# Mutations in a nanobody designed against 14-3-3 epsilon

The target is tyrosine 3-monooxygenase/tryptophan 5-monooxygenase activation protein, epsilon polypeptide 1 (14-3-3 epsilon), from Clupeocephala.

Target sequence: MGLKGDYHRYLAEFATGNDRKEAAENSLVAYKAASDIAMIELPPTHPIRLGLALNFSVFYYEILNSPDRACRLAKEAFDNAIAELDTLSEESYKDSTLIMQLLRDNLTLWTSDVQGDEYDIVAGSEIV

Starting nanobody, numbered sequentially rather than by an antibody scheme: QVQLVESGGGLVQAGDSLRLACAASGIDGRIYLMGWFRQAPGKEREYIARILWETGKTYYADSVKGRYTISRDNAKNTAYLQMNSLKPEDTANYYCAAHVTRRRGGYRTLNEYWGQGTQVTVSS

Structure prediction before any mutation:
Amino acid sequence: MGLKGDYHRYLAEFATGNDRKEAAENSLVAYKAASDIAMIELPPTHPIRLGLALNFSVFYYEILNSPDRACRLAKEAFDNAIAELDTLSEESYKDSTLIMQLLRDNLTLWTSDVQGDEYDIVAGSEIV
Amino acid sequence: QVQLVESGGGLVQAGDSLRLACAASGIDGRIYLMGWFRQAPGKEREYIARILWETGKTYYADSVKGRYTISRDNAKNTAYLQMNSLKPEDTANYYCAAHVTRRRGGYRTLNEYWGQGTQVTVSS
């Protein structure tokens, strides 16, 4: 079993939406496996790791109806990338920063969905 | 709608080269990456190579490193796979995949698309 193969299989193993509960459980297992491998083998600024985090967070939000987990995953991916910006490769930095922007866009949208208190919308930041 | 069409497959002899192409059409966002996978009869689908669209940065599976080269032509929305020093064990159906940015229900995602595949057969 190749560890790199598990990460790459997330491209091929996403199920259709017709049997959402069964497909969701299979997709969750696949996403967790791919994420675990990506976190071991790739730096947090790696474009493939970031792309996986984006789609995994959307899976939590859209399929599992777990906006708190979606925000946490997206925020952790964004913050970990920010913390290790010196690991950005000049050969791929535009690809990485594209996904970081998409993560931030989703966080902004998803935290504005939190009812009743915009002062709490600053996910991953202590200052608005 | 997004479609990926592979071409360039065929029957060749061991040691030969082939160049596959994957043309994307109907793109409604930005291509983030394209990649090649293959599946031999009775085996699981195997990752081969991928290319990040904006920078052209490439990645390869160990099984093909040094023999295969992935490239792209941004203007034609096309990825290529140059396969050199082909071996009988490279016989497989070769699939192209792409991740394309998309807005979905107000939030951003990468949508995954697959081609129908092109057969490569390497005779000994």

Every structure and binding outcome described here is predicted by computation rather than measured.

1. Arg30→Trp replaces a CDR1 residue that only grazes target Leu98. The variant is likely a far poorer binder than the starting design, which remains the current lead. No reliable binding pose emerges, and so marginal a contact does not explain the loss.

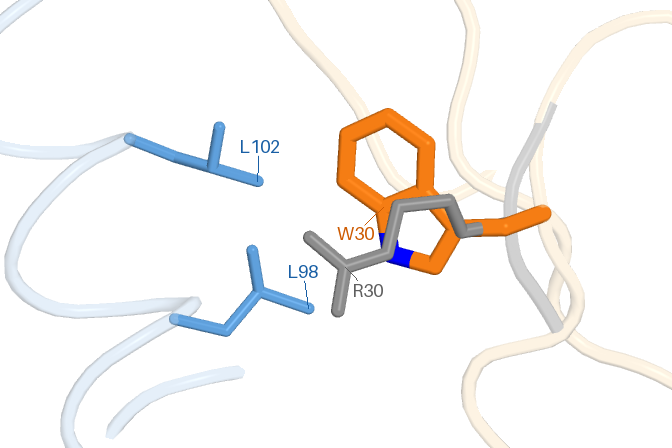
Arg30→Trp near target Leu98 and Leu102, with the old side chain gray, the new one orange and target residues blue. Here and below, any dashes link polar atoms that lie close in one sampled model; the description keeps to bonds found in a majority of the models.

2. Arg104→Ser and Leu110→Arg alter CDR3. Arg104 forms a salt bridge with target Glu62, while Leu110 rests against target Gly51, Leu54 and Ile99 and hydrogen-bonds through its backbone to Asn55. Once both are made, the binder is predicted to grip far more loosely than the current lead. It has no dependable pose. Either losing the salt bridge or pushing a charge into a nonpolar patch could be responsible.

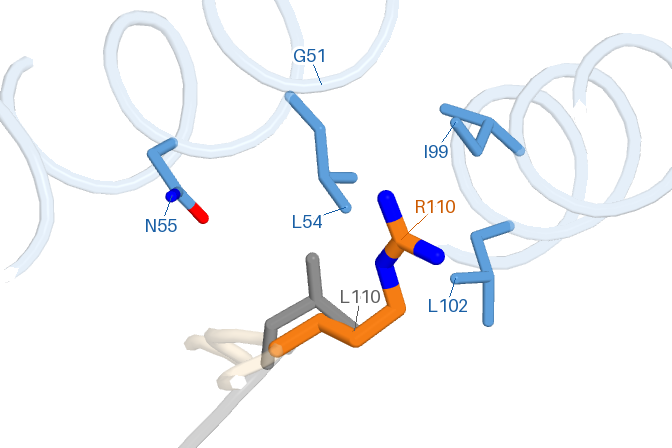
Leu110→Arg among target Gly51, Leu54, Asn55 and Ile99.

3. Leu52→Trp enlarges a CDR2 side chain lying against target Pro47 and Asp95. If we introduce it, we expect much looser binding. The binder cannot be placed with confidence, which suggests that this site lacks room for an indole ring.

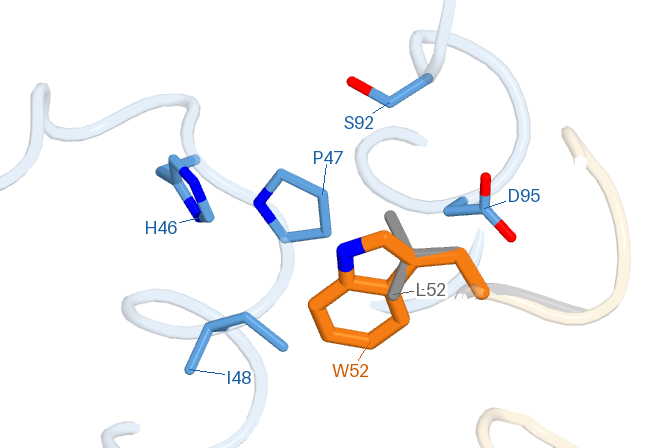
Leu52→Trp, overlaid on the earlier pose, near target Pro47, Ser92 and Asp95.

4. Arg50→Ala in CDR2 accompanies Arg104→Lys, Leu110→Trp and Glu112→Leu in CDR3. On the target, Arg50 contacts His8 and Ile48, Arg104 pairs with Glu62, Leu110 covers the Gly51 patch and Glu112 touches Leu11. Together, the mutations are a large predicted setback for binding. The modelled complex is uncertain; crowding by binder Trp110 is plausible but cannot be separated from the other changes.

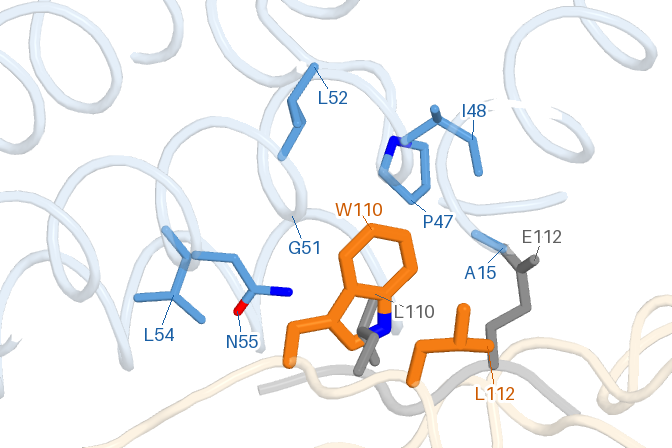
Leu110→Trp and Glu112→Leu with target Ala15, Gly51, Leu54 and Asn55.

5. Arg30→Ser, Tyr32→Val, Thr55→Asn and Thr109→Trp span all three CDRs. Arg30 brushes target Leu98, and the others hydrogen-bond to the target: Tyr32 to the backbone of Pro47 and Asp95, Thr55 to Asp95 and the Glu91 backbone, and Thr109 to Asn55. This variant likely binds far more weakly than the current lead. With no trustworthy pose, the loss cannot be traced to any one mutation.

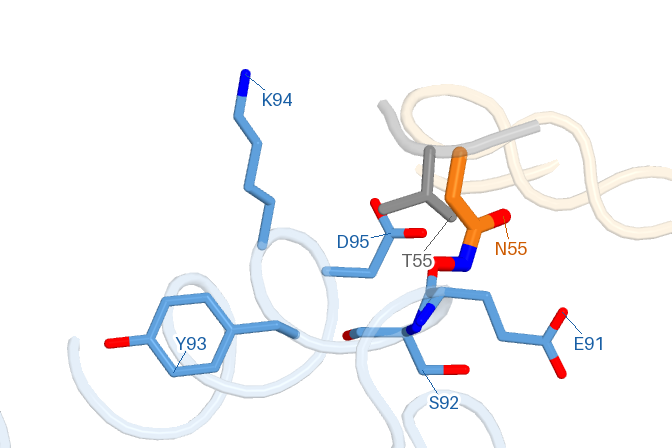
Thr55→Asn beside target Glu91 through Asp95.

6. Arg50→Tyr changes the CDR2 residue that hydrogen-bonds to target His8 and leans on both His8 and Ile48. With this mutation, the binder is expected to hold the target more tightly, and it becomes the current lead. Tyr50 keeps the same contacts, although framework Phe37 loses touch with target Leu11. The contacts alone do not explain the gain. A neutral, less flexible side chain may cost less to bury here than arginine.

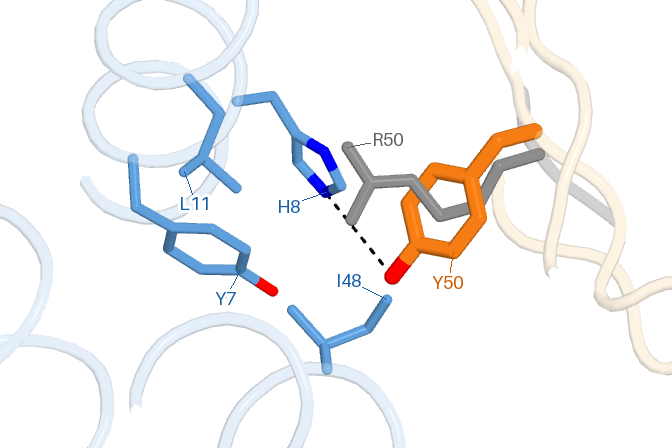
Arg50→Tyr with target Tyr7, His8, Leu11 and Ile48.

7. Leu52→Ile, Tyr59→Phe, Tyr107→Phe and Leu110→Ile alter CDR2 and CDR3. Leu52 meets target Pro47 and Asp95, Tyr59 meets target His46, and Leu110 meets target Gly51 and Ile99. Tyr107 lies against target Val58 and Trp110 and hydrogen-bonds to Glu62. When all are introduced, the prediction is much looser binding. No convincing pose results. Although conservative, the mutations remove hydroxyls and move branching closer to the backbone, either of which could spoil the fit.

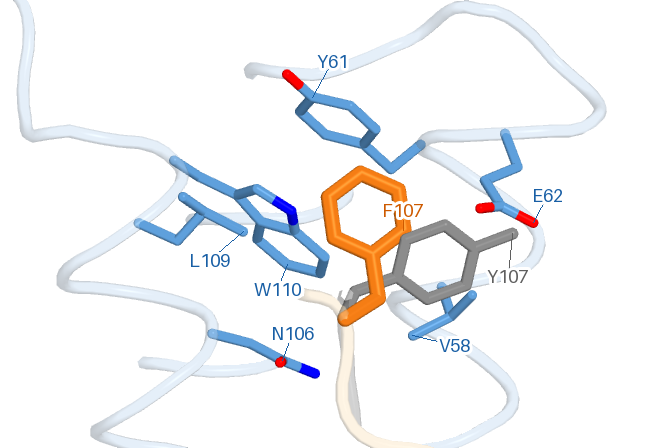
Tyr107→Phe near target Val58, Tyr61, Glu62 and Trp110.

8. Leu52→Asn and Tyr59→Gln place amides where CDR2 contacts target Pro47, Asp95 and His46. In this binder, the pair is a major setback for predicted binding. The pose is unresolved, perhaps because polar amides replace the packing of leucine and an aromatic ring poorly.

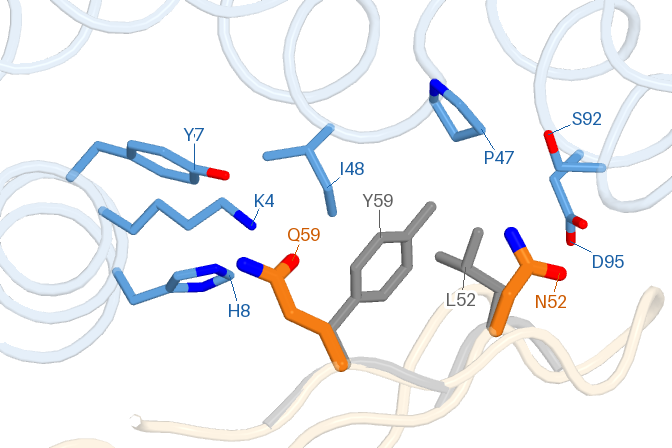
Leu52→Asn and Tyr59→Gln, overlaid on the earlier pose, near target His8, Pro47, Ile48 and Asp95.

9. Leu52→Gly removes the side chain against target Pro47 and Asp95, and Thr101→Val changes a CDR3 residue that skims target Leu98 and Leu102. The variant is likely on par with the current lead and is not carried forward. Gly52 scarcely reaches target Asp95, while Val101 settles against target Leu102. The binder shifts, bringing its Leu33 and Tyr59 onto target Pro47 but losing hydrogen bonds from its Tyr32 and Glu54. These gains and losses may cancel.

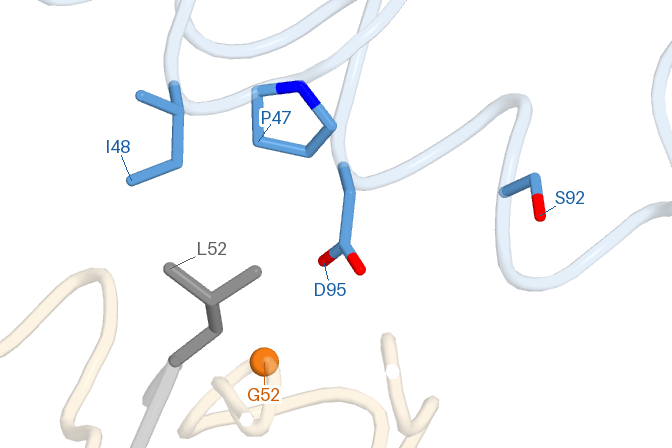
Leu52→Gly near target Pro47, Ile48, Ser92 and Asp95.

10. Tyr50→Thr shortens the residue on target His8 and Ile48, and Leu110→Gln adds polarity against target Gly51 and Ile99. Once these are made, the modelled grip is far looser than that of the current lead. Thr50 retains target His8 but loses Ile48. Gln110 hydrogen-bonds to the backbone of target Gly51 but leaves Ile99. The added hydrogen bond apparently does not repay the lost nonpolar packing.

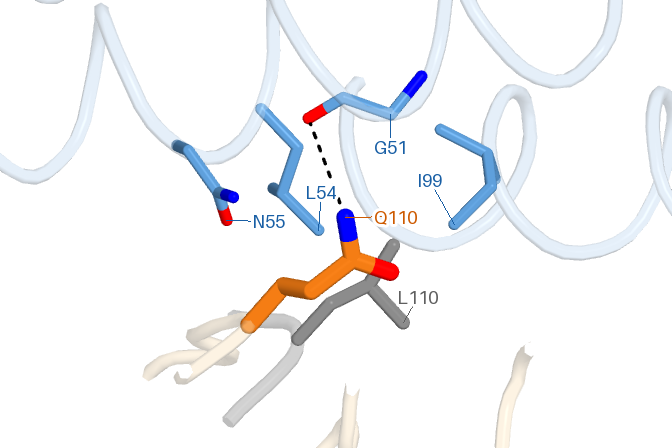
Leu110→Gln among target Gly51, Leu54, Asn55 and Ile99.

11. Tyr32→Phe removes a hydroxyl from a residue that hydrogen-bonds to the backbone of target Pro47 and Asp95. Thr55→Asp adds charge to a residue contacting target Glu91, Ser92 and Asp95. If we introduce both, we see tighter predicted binding, and this variant becomes the current lead. Phe32 stays against target Pro47 and Ile99, while Asp55 hydrogen-bonds to the backbone of target Tyr93, Lys94 and Asp95. Exposed backbone amides at the start of a helix suit a carboxylate, which may outweigh repulsion from target Asp95, though neither mutation is tested alone.

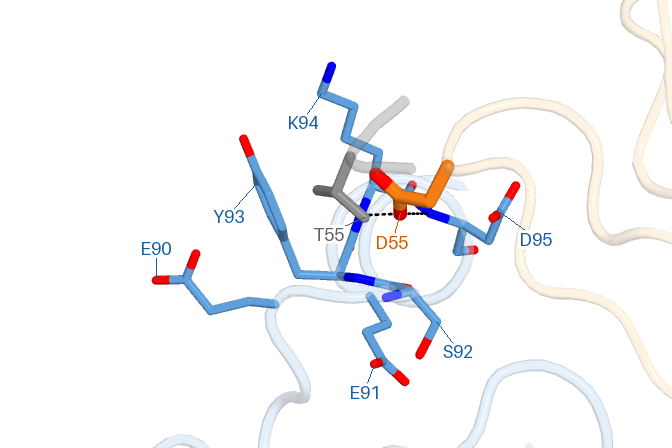
Thr55→Asp beside target Glu90 through Asp95.

12. His99→Phe, Tyr107→Arg, Arg108→Tyr and Thr109→Gln remodel CDR3. On the target, His99 touches Thr16, Tyr107 covers the surface around Val58 and Glu62, Arg108 forms a salt bridge with Asp105, and Thr109 contacts Asn55 and Val58. The set is a predicted improvement for binding and is carried forward. In a shifted pose, Phe99 meets target Leu3 and Arg107 pairs with target Glu62. Tyr108 lies on target Leu102 and Asp105, and Gln109 hydrogen-bonds to target Arg9. These contacts may jointly offset the like charge of Arg9 near binder Arg107.

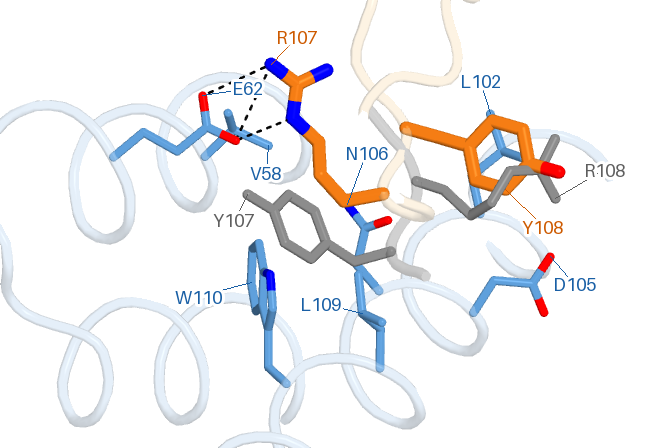
Tyr107→Arg and Arg108→Tyr with target Val58, Glu62, Leu102 and Asp105.

13. Arg30→Met, Phe99→Met, Tyr108→Val and Glu112→Asp replace residues touching, respectively, target Leu98, Leu3, the Leu102–Asp105 surface and, faintly, Asp6. The result is likely a far poorer binder than the current lead. It docks differently, with Met99 near target Tyr31, Asp112 bonded to target Ser27 and Tyr31, and Val108 on target Asp95. Met30 has no stable partner. Losing the aromatic rings may release CDR3 from its former site.

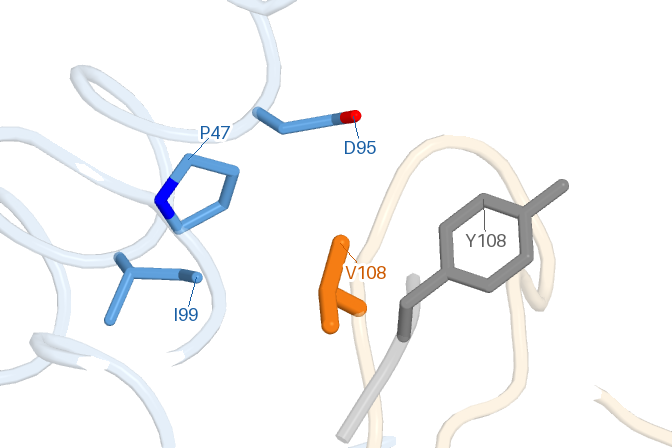
Tyr108→Val near target Pro47, Asp95 and Ile99, with the old binder overlaid on the new pose.

14. Phe32→Tyr, Asp55→Gly, Gly105→Arg and Tyr108→Asp are combined. On the target, Phe32 contacts Pro47 and Ile99, Asp55 holds the Tyr93–Asp95 backbone, Gly105 grazes Leu109, and Tyr108 covers Leu102 and Asp105. The mutated binder is expected to grip more loosely than the current lead. The pose shifts, and Tyr32 regains its bond to target Pro47, while Arg105 remains peripheral. Gly55 keeps only a backbone hydrogen bond, and Asp108 sits near the like-charged target Asp105; both plausibly contribute to the loss.

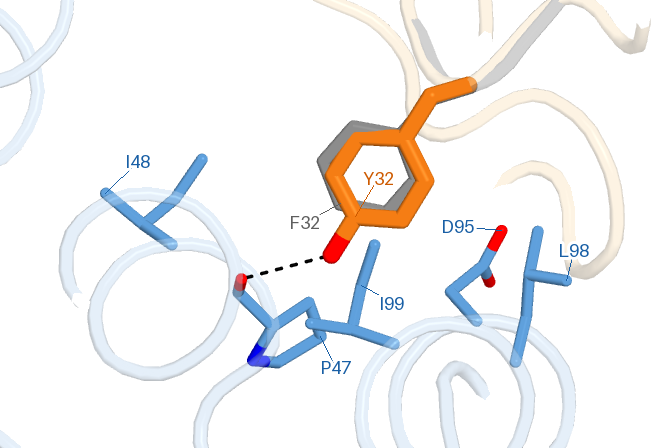
Phe32→Tyr near target Pro47, Asp95 and Ile99, with the old binder overlaid on the new pose.

15. Tyr50→Arg, Asp55→Gly, Tyr108→Val and Glu112→Asp affect contacts with, respectively, target Ile48, the Tyr93–Asp95 backbone, the Leu102–Asp105 surface and, marginally, Asp6. If we make these mutations, the computed binding is much looser. No credible pose remains, possibly because several separate footholds weaken at once.

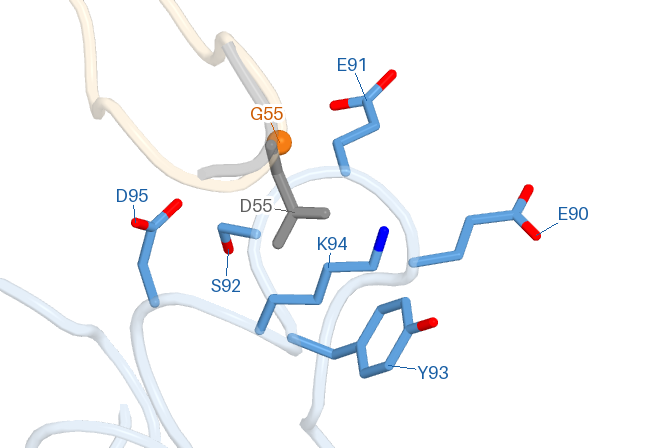
Asp55→Gly, overlaid on the earlier pose, beside target Glu90 through Asp95.

The best design overall is variant 12, which carries Tyr32→Phe, Arg50→Tyr, Thr55→Asp, His99→Phe, Tyr107→Arg, Arg108→Tyr and Thr109→Gln. Its interface is modelled with confidence, and it is predicted to bind far better than the starting nanobody.

Final sequence: QVQLVESGGGLVQAGDSLRLACAASGIDGRIFLMGWFRQAPGKEREYIAYILWEDGKTYYADSVKGRYTISRDNAKNTAYLQMNSLKPEDTANYYCAAFVTRRRGGRYQLNEYWGQGTQVTVSS

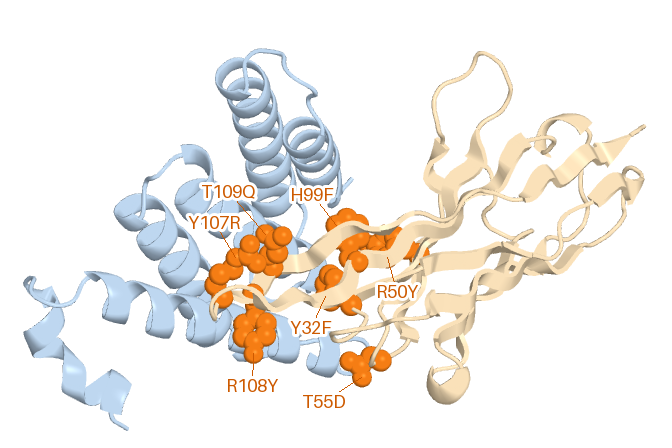
The final complex, with the target pale blue, the binder pale orange and side chains that differ from the start as orange spheres.

In CDR1 and CDR2, the predictions favor aromatic rings at binder position 32, against target Pro47 and Ile99, and position 50, against target Ile48. They also favor aspartate at position 55, facing the backbone of target Tyr93–Asp95. In CDR3, they favor aromatics at positions 99 and 108 for target Leu3 and Leu102, a positive charge at 107 for target Glu62, a hydrogen-bond acceptor at 109 for target Arg9, and leucine at 110 for target Gly51 and Ile99. Among the gains, only that from Tyr50 is isolated by a single mutation.

The predictions argue against tryptophan at binder positions 30 and 52. Less directly, because these mutations come in groups, they disfavor glycine at 55, valine or aspartate at 108, and every tested replacement of Leu110.